# Fitting a nanobody to the helical surface of a VapC toxin

The surface this nanobody covers is built mostly from helices and their neighbouring loops, with acidic side chains scattered among aromatic and aliphatic ones. It belongs to a VapC family toxin from a type II toxin-antitoxin system of Hymenobacter.

Target sequence: MRHFFVDTNVLIDYLSGREPFASDAAVLFDLAFTGRVTLYAASISFSNCHYIISRQYRTLNARALLADILPWLAVTDVSADVIAQGLTSGFTDFEDALQYYSARSNPLVEAIVTRNGKDFTLANIPVMEPALAIMLA

Starting nanobody, 119 residues: QVQLQESGGGLVQAGGSLRLSCAASGTIFKHLAMGWYRQAPGKQREWVAGILSTGETEYADFVKGRFTISRDNAKNTVFLQMNSLKPEDTAVYYCNRGFRGEPKSGIPWGKGTQVTVSS

Here is the predicted structure of the unmutated complex.
């Protein structure tokens, strides 16, 4: 059983259907549906997906889409400890820091899946694009 | 809201065939893993077949070789071709998100479509 954390952008790709990225995101979710992986996402990613989808994909119902995927995700909390670690970190983007430290708070998470590995250069677990995560599952 | 609508049921003699359809709206259909489920009177809803976004399929043992699940992404539709029907296949048939076993989904169930197989 593989344990992969997906960042906010991978979730948006899946929910919005935006190509060329949505196809690989869909395969990651297929792997979750078949029980070959456990997918993790930060609680804050739900708020950010809602905001982006509601603004940029107005024909989609953001709440319905998020409700549909929630049962297939293990949600990582953004606790006070996660916030404290993010505030003192070297991450350029504070939201990326919150995602990272929430992922690390779950010892089962073995890798971060993102289209932009440079956002997680400070990570001390593997960071990989969706295509590589699919191959390793 | 994502909405599902099943159709194609009816009354058929044992050994006959039916083709069920499931139309989906309010979502990016081609990315969904979809399943067919059925519920006979007084029984729990049970998984029948599933299809991944990639087209990979699986079937419950009690329908293997007789039923074929397929999808037409251009029409946002999933199908269940049912051949060699038996009276035991009599049930209301539903589609929903899922691939194998009990569905996990935030999508409301549709009304289903009645399949009745006479002996």
């Amino acid at each position: 059983m593989r344990h992969f954390f997906v960042d906010t952008n991978v979730l948006i790709d899946y929910l919005s259907g935006r190509e060329p990225f949505a196809s690989d995101a869909a395969v990651l979710f297929d792997l979750a549906f078949t029980g070959r992986v456990t997918l993790y996402a930060a609680s804050i990613s739900f708020s950010n997906c809602h905001y982006i989808i509601s603004r940029q994909y107005r024909t989609l119902n953001a709440r319905a889409l998020l409700a549909d995927i929630l049962p297939w995700l293990a949600v990582t909390d953004v606790s006070a400890d996660v916030i404290a670690q993010g505030l003192t970190s070297g991450f350029t983007d504070f939201e990326d820091a919150l995602q990272y430290y929430s992922a690390r708070s779950n010892p089962l998470v073995e890798a971060i899946v993102t289209r932009n590995g440079k956002d997680f250069t400070l990570a001390n677990i593997p960071v990989m694009e969706p295509a590589l995560a699919i191959m390793l599952a | 809201q994502v909405q599902l609508q099943e159709s194609g049921g009816g009354l058929v003699q044992a050994g006959g065939s039916l083709r069920l359809s499931c139309a989906a709206s309010g979502t990016i259909f081609k990315h969904l893993a979809m399943g067919w489920y059925r519920q006979a009177p007084g029984k729990q809803r049970e998984w029948v077949a599933g299809i991944l976004s990639t087209g990979e399929t699986e079937y419950a043992d009690f329908v293997k070789g007789r039923f074929t699940i397929s999808r037409d992404n251009a029409k946002n539709t999933v199908f269940l071709q049912m051949n060699s029907l038996k009276p035991e296949d009599t049930a209301v048939y539903y589609c929903n998100r899922g691939f194998r076993g009990e569905p996990k989904s935030g999508i409301p169930w549709g009304k289903g479509t009645q399949v009745t197989v006479s002996s």

All structures and outcomes here are computed, not measured. Each variant is compared with the incumbent, the best design so far. Residues are numbered sequentially along each chain, and belong to the nanobody unless marked as the target's. CDR1, CDR2 and CDR3 are the nanobody's binding loops.

## The three loops against the helices

Suppose only variants that improve predicted binding are worth making. Does L32I/F99N qualify?

Result: It doesn't; predicted binding falls sharply. In the starting design, Leu32 in CDR1 grazes target Tyr14 and Asp68, while Phe99 in CDR3 rests against target Thr34. The variant cannot be placed reliably on the target. Branching near the backbone at 32 or trading a ring for a small amide at 99 could be responsible.

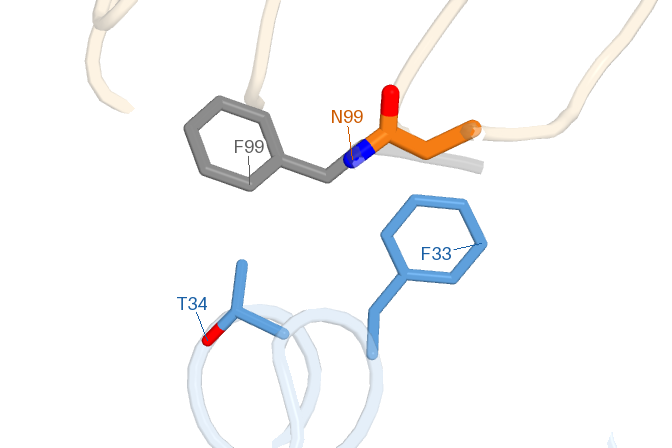
F99N beside target Phe33 and Thr34, with the old side chain gray, the new one orange and target residues blue. Each close-up shows one of several predicted models, with close polar atoms joined by dashes; the description keeps to bonds found in a majority of the models.

Would T27L/G106P lose grip on the target?

Result: No, its predicted grip is much tighter, and it becomes the incumbent. Thr27 only brushes target Leu65, and Leu27 brushes target Leu60 as well. Gly106 skims target Ala67 and Asp68, whereas Pro106 settles against that alanine. Elsewhere, framework Val2 gains contact with target Ala64, and a hydrogen bond from Lys104 to the target backbone appears as one from Arg100 disappears. Proline may help by stiffening CDR3 and adding nonpolar surface, though this pair alone cannot assign the credit.

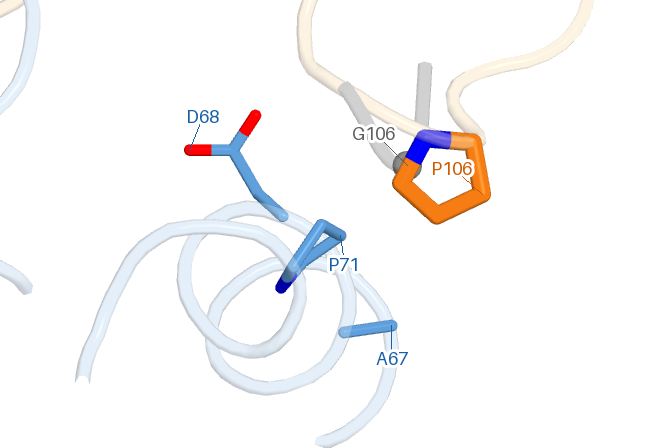
G106P with target Ala67, Asp68 and Pro71.

Is S53D/F99V tolerated without loss of predicted affinity?

Result: No, much of the predicted affinity is lost. Ser53 in CDR2 hydrogen-bonds to target Asp30 through both backbone and side chain, and Phe99 lies against target Phe33 and Thr34. The variant has no dependable binding position. Aspartate would face another negative charge and valine has less reach than phenylalanine, so either change could do harm.

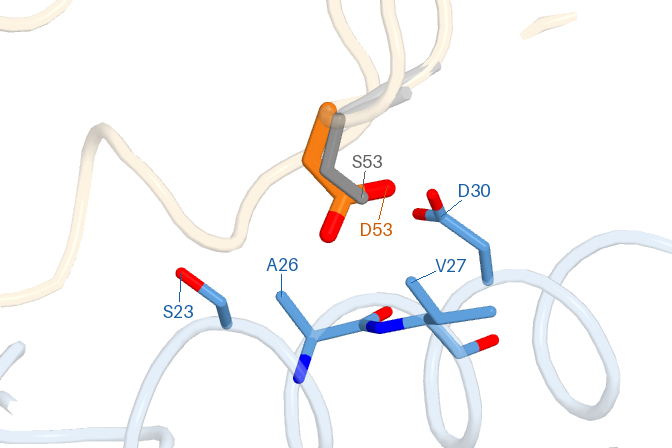
S53D laid onto the incumbent's pose, near target Ser23, Ala26, Val27 and Asp30.

If a change must improve predicted binding to earn its place, does L32M qualify?

Result: It does; predicted binding rises, and Met32 joins the incumbent. Leu32 sits against target Tyr14, while methionine makes only light contact with target Tyr14, Leu65 and Asp68. Pro106 also gains contact with target Pro71. The lighter contacts at 32 do not explain the gain by themselves; perhaps a flexible, unbranched chain lets the neighbouring loops settle better.

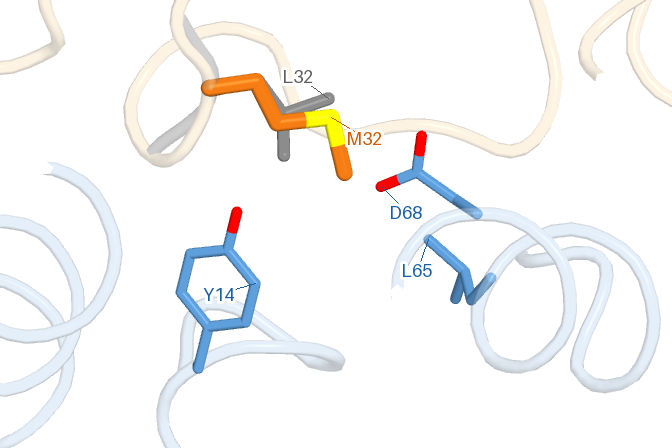
L32M among target Tyr14, Leu65 and Asp68.

If M32T/S53D were made, would its hold on the target weaken?

Result: Yes, the modelled hold weakens greatly. No trustworthy complex emerges in place of the one with Met32's light contacts and Ser53's hydrogen bonds to target Asp30. Charge repulsion at 53 is again a plausible cause, but so is the short, branched threonine at 32.

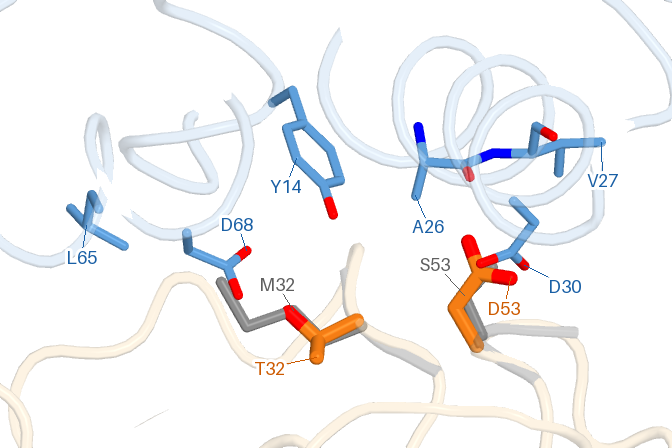
M32T/S53D laid onto the incumbent's pose, with target Tyr14, Asp30, Leu65 and Asp68 among the residues drawn.

## CDR3 and the surface around target Phe33 and Asp68

Can the nanobody take E102P and keep its predicted affinity?

Result: No, predicted affinity drops. Neither glutamate nor proline at 102 has a lasting contact with the target, so the effect is probably indirect, through loop shape. Leu52, Arg100 and Lys104 gain contacts, but Val2 leaves target Asn61 and Ala64, and Gly26 loses its backbone hydrogen bond with that asparagine.

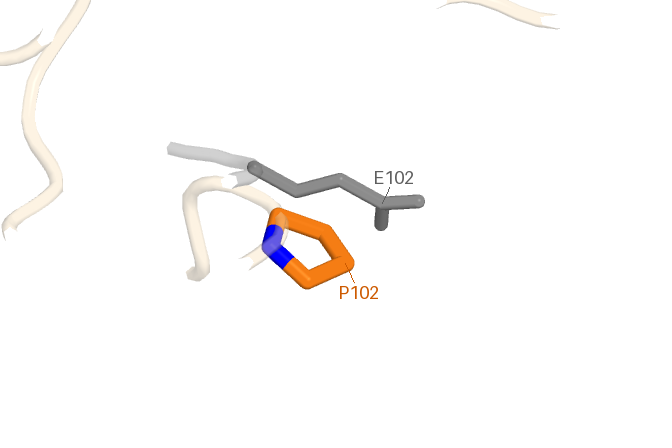
E102P, with no target residue close enough to be drawn.

With a budget only for better predicted binders, would you make F99G/I107L?

Result: You wouldn't; computed binding is far weaker. The incumbent's Phe99 leans on target Thr34 and its Ile107 just reaches target Asp68, while the variant's placement is uncertain. Removing a ring is chemically more drastic than exchanging isoleucine for its isomer, but the pair does not separate the two effects.

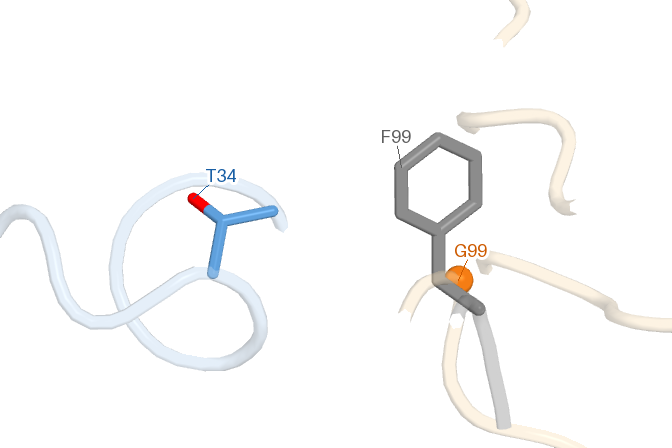
F99G next to target Thr34.

Would F99G alone loosen the grip?

Result: Yes, the predicted grip loosens greatly. Glycine keeps only a faint touch on target Phe33 and Thr34. Arg97 and Lys104 pick up target Trp72, yet the Val2 and Gly26 contacts around target Asn61 disappear. This change is enough for a large loss, probably because glycine both removes packing surface and makes the loop more flexible.

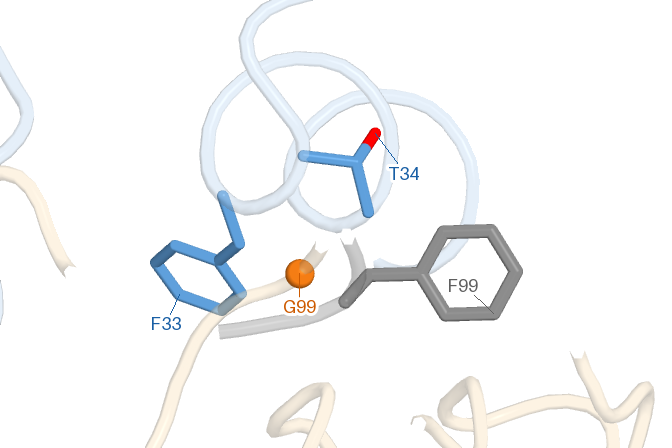
F99G near target Phe33 and Thr34, with the old binder laid onto the new pose.

Is R97P tolerated at no cost in predicted affinity?

Result: No, the predicted cost is large. Arg97 forms a salt bridge with target Asp68, hydrogen-bonds to target Tyr14 and lies against target Phe33. With proline, no convincing bound arrangement is found. Proline offers neither the charge nor the reach for these interactions, and it may also distort the base of CDR3.

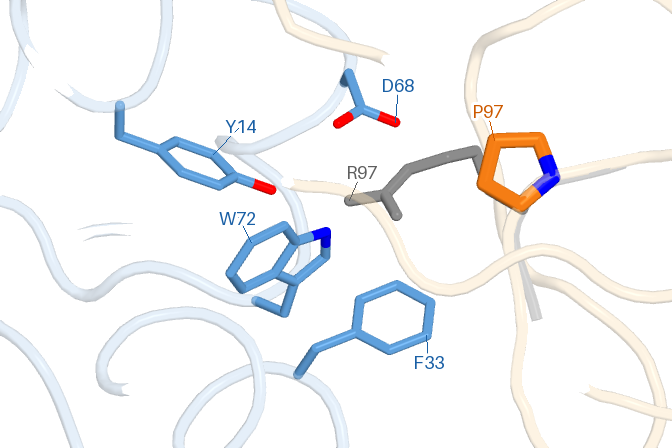
R97P laid onto the incumbent's pose, with target Tyr14, Phe33, Asp68 and Trp72.

Does P106G qualify as an improvement in predicted binding?

Result: It doesn't; predicted binding falls steeply. Pro106 fits against target Ala67, Asp68 and Pro71, whereas glycine only grazes the alanine. Leu27 also loses its close contact with target Leu65. This reversal isolates one of the changes adopted earlier and shows that the proline matters in the incumbent, probably for both its contact surface and its rigidity.

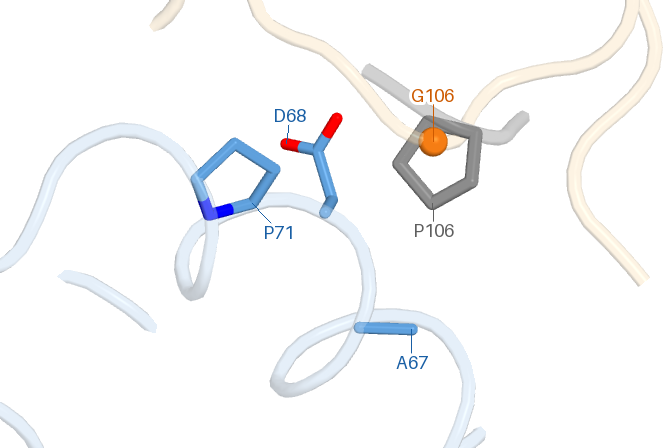
P106G with target Ala67, Asp68 and Pro71.

Would a nanobody carrying S105P lose grip?

Result: Yes, its modelled grip is far looser. Ser105 hydrogen-bonds to target Asp68, and the proline variant cannot be docked with any certainty. Losing the hydroxyl may matter, as may the constraint of consecutive prolines at 105 and 106. A residue that suits one loop position need not suit its neighbour.

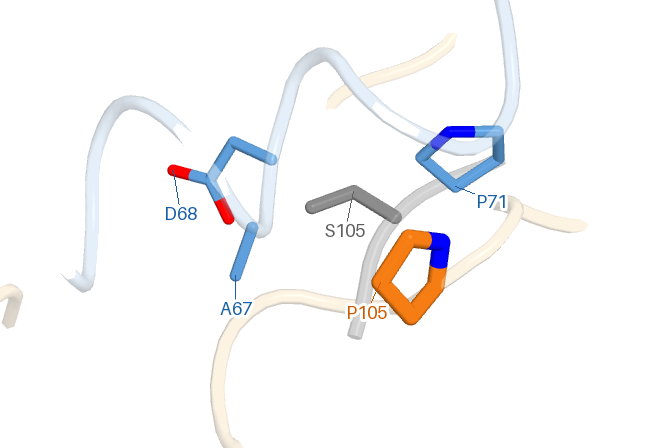
S105P with target Ala67, Asp68 and Pro71.

## Where CDR1 and CDR2 flank CDR3

Does predicted affinity survive S53G/G98A?

Result: No, predicted affinity drops heavily. Gly53 keeps the backbone hydrogen bond to target Asp30 but lacks serine's side-chain bond. Gly98 lightly touches target Phe33, while Ala98 has no stable contact. Although CDR1 gains some packing, Lys104 loses its hydrogen bonds to target Phe33 and Trp72. The missing hydroxyl, a reshaped CDR3 or both could account for the drop.

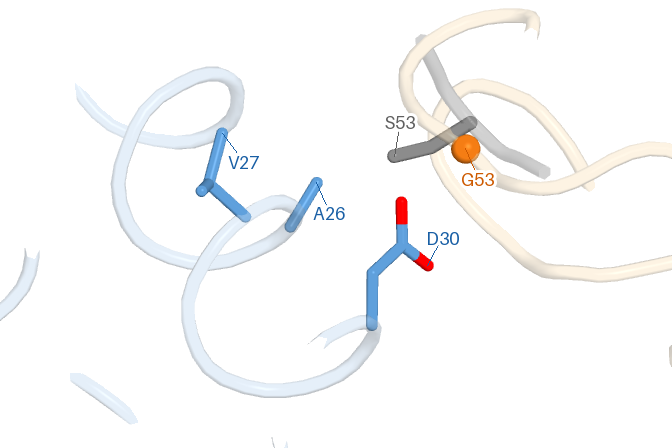
S53G near target Ala26, Val27 and Asp30.

If only gains in predicted binding count, does P106I make the cut?

Result: It doesn't; computed binding is much weaker. Isoleucine still meets target Ala67 but gives up proline's contacts with target Asp68 and Pro71, and Val2 and Gly26 let go of target Asn61. With glycine and isoleucine both falling short, the position appears to need proline's ring shape more than nonpolar bulk.

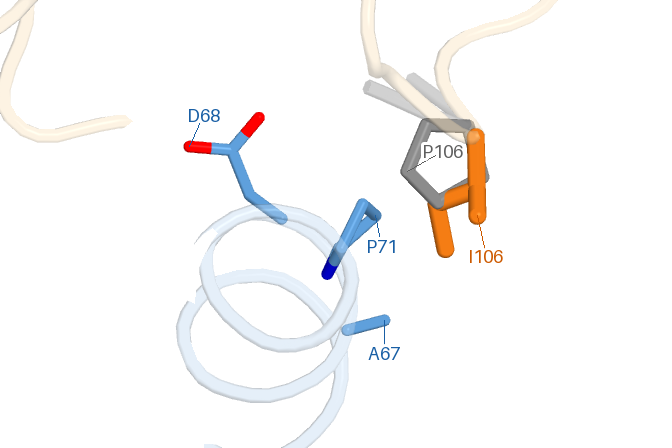
P106I with target Ala67, Asp68 and Pro71.

Would L27F/G98S slacken the hold on the target?

Result: Yes, the predicted hold slackens a great deal. Leu27 nestles against target Leu65, which the larger phenylalanine only skims, and Ser98 loses glycine's light touch on target Phe33. Val2 and Gly26 again lose contacts. Both variants that add a side chain at 98 fare badly, hinting at a need for glycine, but each carries a second change.

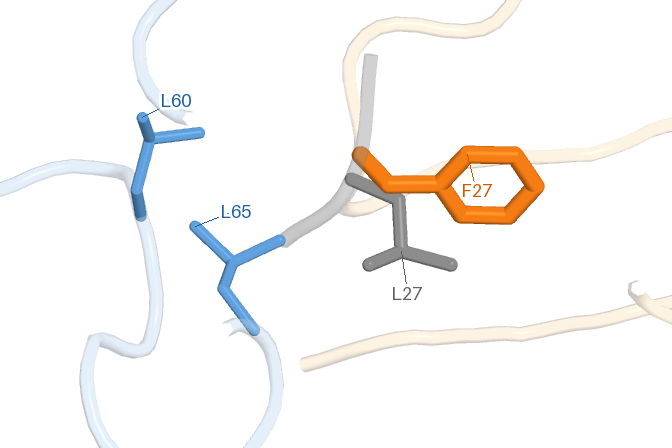
L27F beside target Leu60 and Leu65.

Is H31Y/S105Y tolerated without loss of predicted affinity?

Result: Yes, and predicted affinity even improves, making this the incumbent. Tyr31 keeps histidine's backbone hydrogen bond to target Tyr14 and its contacts with target Tyr14, Gly17 and Ala26. It adds contact with target Ala22 and a hydrogen bond to target Glu19. Tyr105 trades serine's hydrogen bond to target Asp68 for a seat against target Leu70 and Pro71.

The nanobody shifts as well: Phe99 gains target Phe33 and Leu52 gains target Thr34, while the links to target Asn61 and Leu27's fit against target Leu65 are lost. Tyrosine's broad ring and outlying hydroxyl plausibly suit these partly nonpolar patches, but neither change can be credited alone.

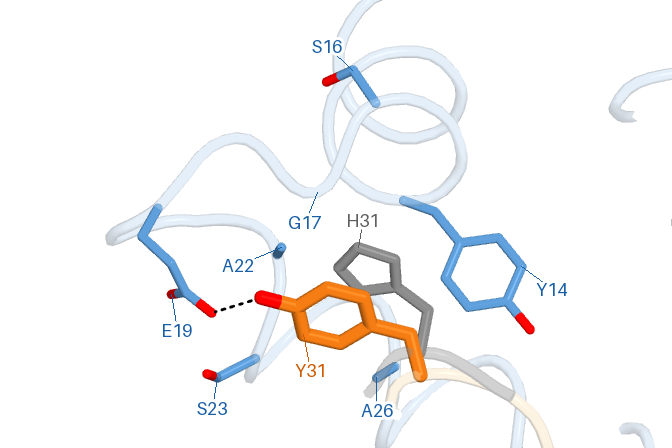
H31Y with nearby target residues, including Tyr14, Gly17, Glu19, Ala22 and Ala26.

## The target loop around Pro71

On a budget reserved for predicted improvements, does K104Y qualify?

Result: It doesn't; predicted binding declines sharply. Lys104 makes a backbone-to-backbone hydrogen bond with target Pro71 and lies along target Pro71 and Leu73. The variant yields no reliable complex. Tyrosine could in principle keep the backbone bond, so its rigid ring may simply fit poorly where a slender chain lies.

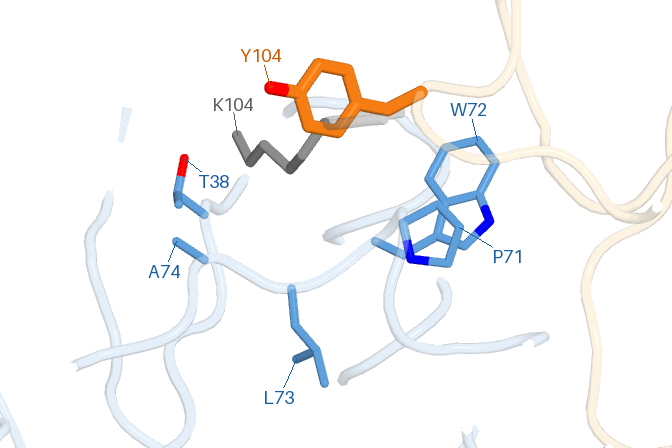
K104Y laid onto the incumbent's pose, with target Thr38, Pro71, Trp72, Leu73 and Ala74.

If Y105K were made, would it lose grip on the target?

Result: Yes, its expected grip is much looser. Tyr105 covers target Leu70 and Pro71, and with lysine the nanobody finds no credible position. Since both serine and tyrosine support a modelled complex, a ring is not essential here. Lysine's charged tip may be a poor match for this nonpolar patch.

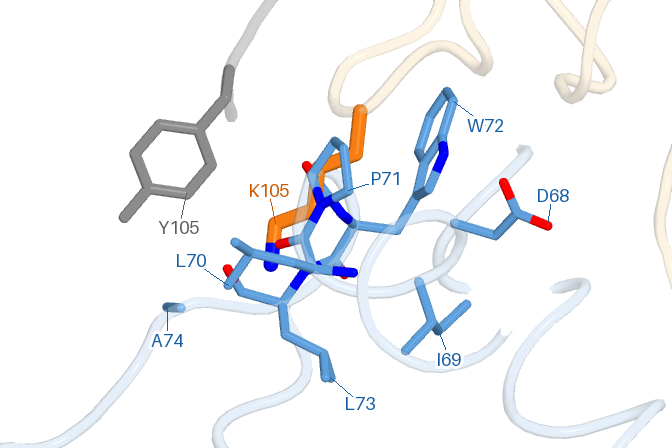
Y105K laid onto the incumbent's pose, beside the target stretch from Asp68 to Ala74.

## The interface as a whole

The best design overall is T27L/H31Y/L32M/S105Y/G106P. It is predicted to bind far better than the starting nanobody, and its interface is modelled with confidence.

Final sequence: QVQLQESGGGLVQAGGSLRLSCAASGLIFKYMAMGWYRQAPGKQREWVAGILSTGETEYADFVKGRFTISRDNAKNTVFLQMNSLKPEDTAVYYCNRGFRGEPKYPIPWGKGTQVTVSS

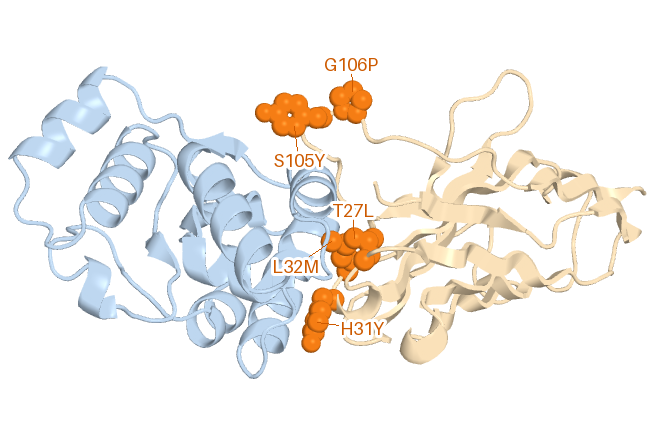
The whole final complex, with the target pale blue, the nanobody pale orange and side chains that differ from the start as orange spheres.

Opposite the target's acidic residues, the predictions favor hydrogen-bond donors or positive charge: Ser53 at target Asp30, Arg97 at target Asp68 and Tyr31 at target Glu19. For packing, they favor flexible Met32 beside target Tyr14, aromatic Phe99 against target Phe33 and Thr34, and slender Lys104 with Tyr105 around target Pro71. They also favor Pro106, which may serve mainly to shape CDR3, since it is not a main contact in the final complex. Leu27 and the two tyrosines enter through paired changes, so their individual benefits are less certain.

The predictions argue against proline at 97, 102 or 105, glycine at 99, glycine or isoleucine at 106, tyrosine at 104 and lysine at 105. More tentatively, because the evidence comes from pairs, they favor avoiding aspartate or glycine at 53, isoleucine or threonine at 32, phenylalanine at 27 and a side chain at 98.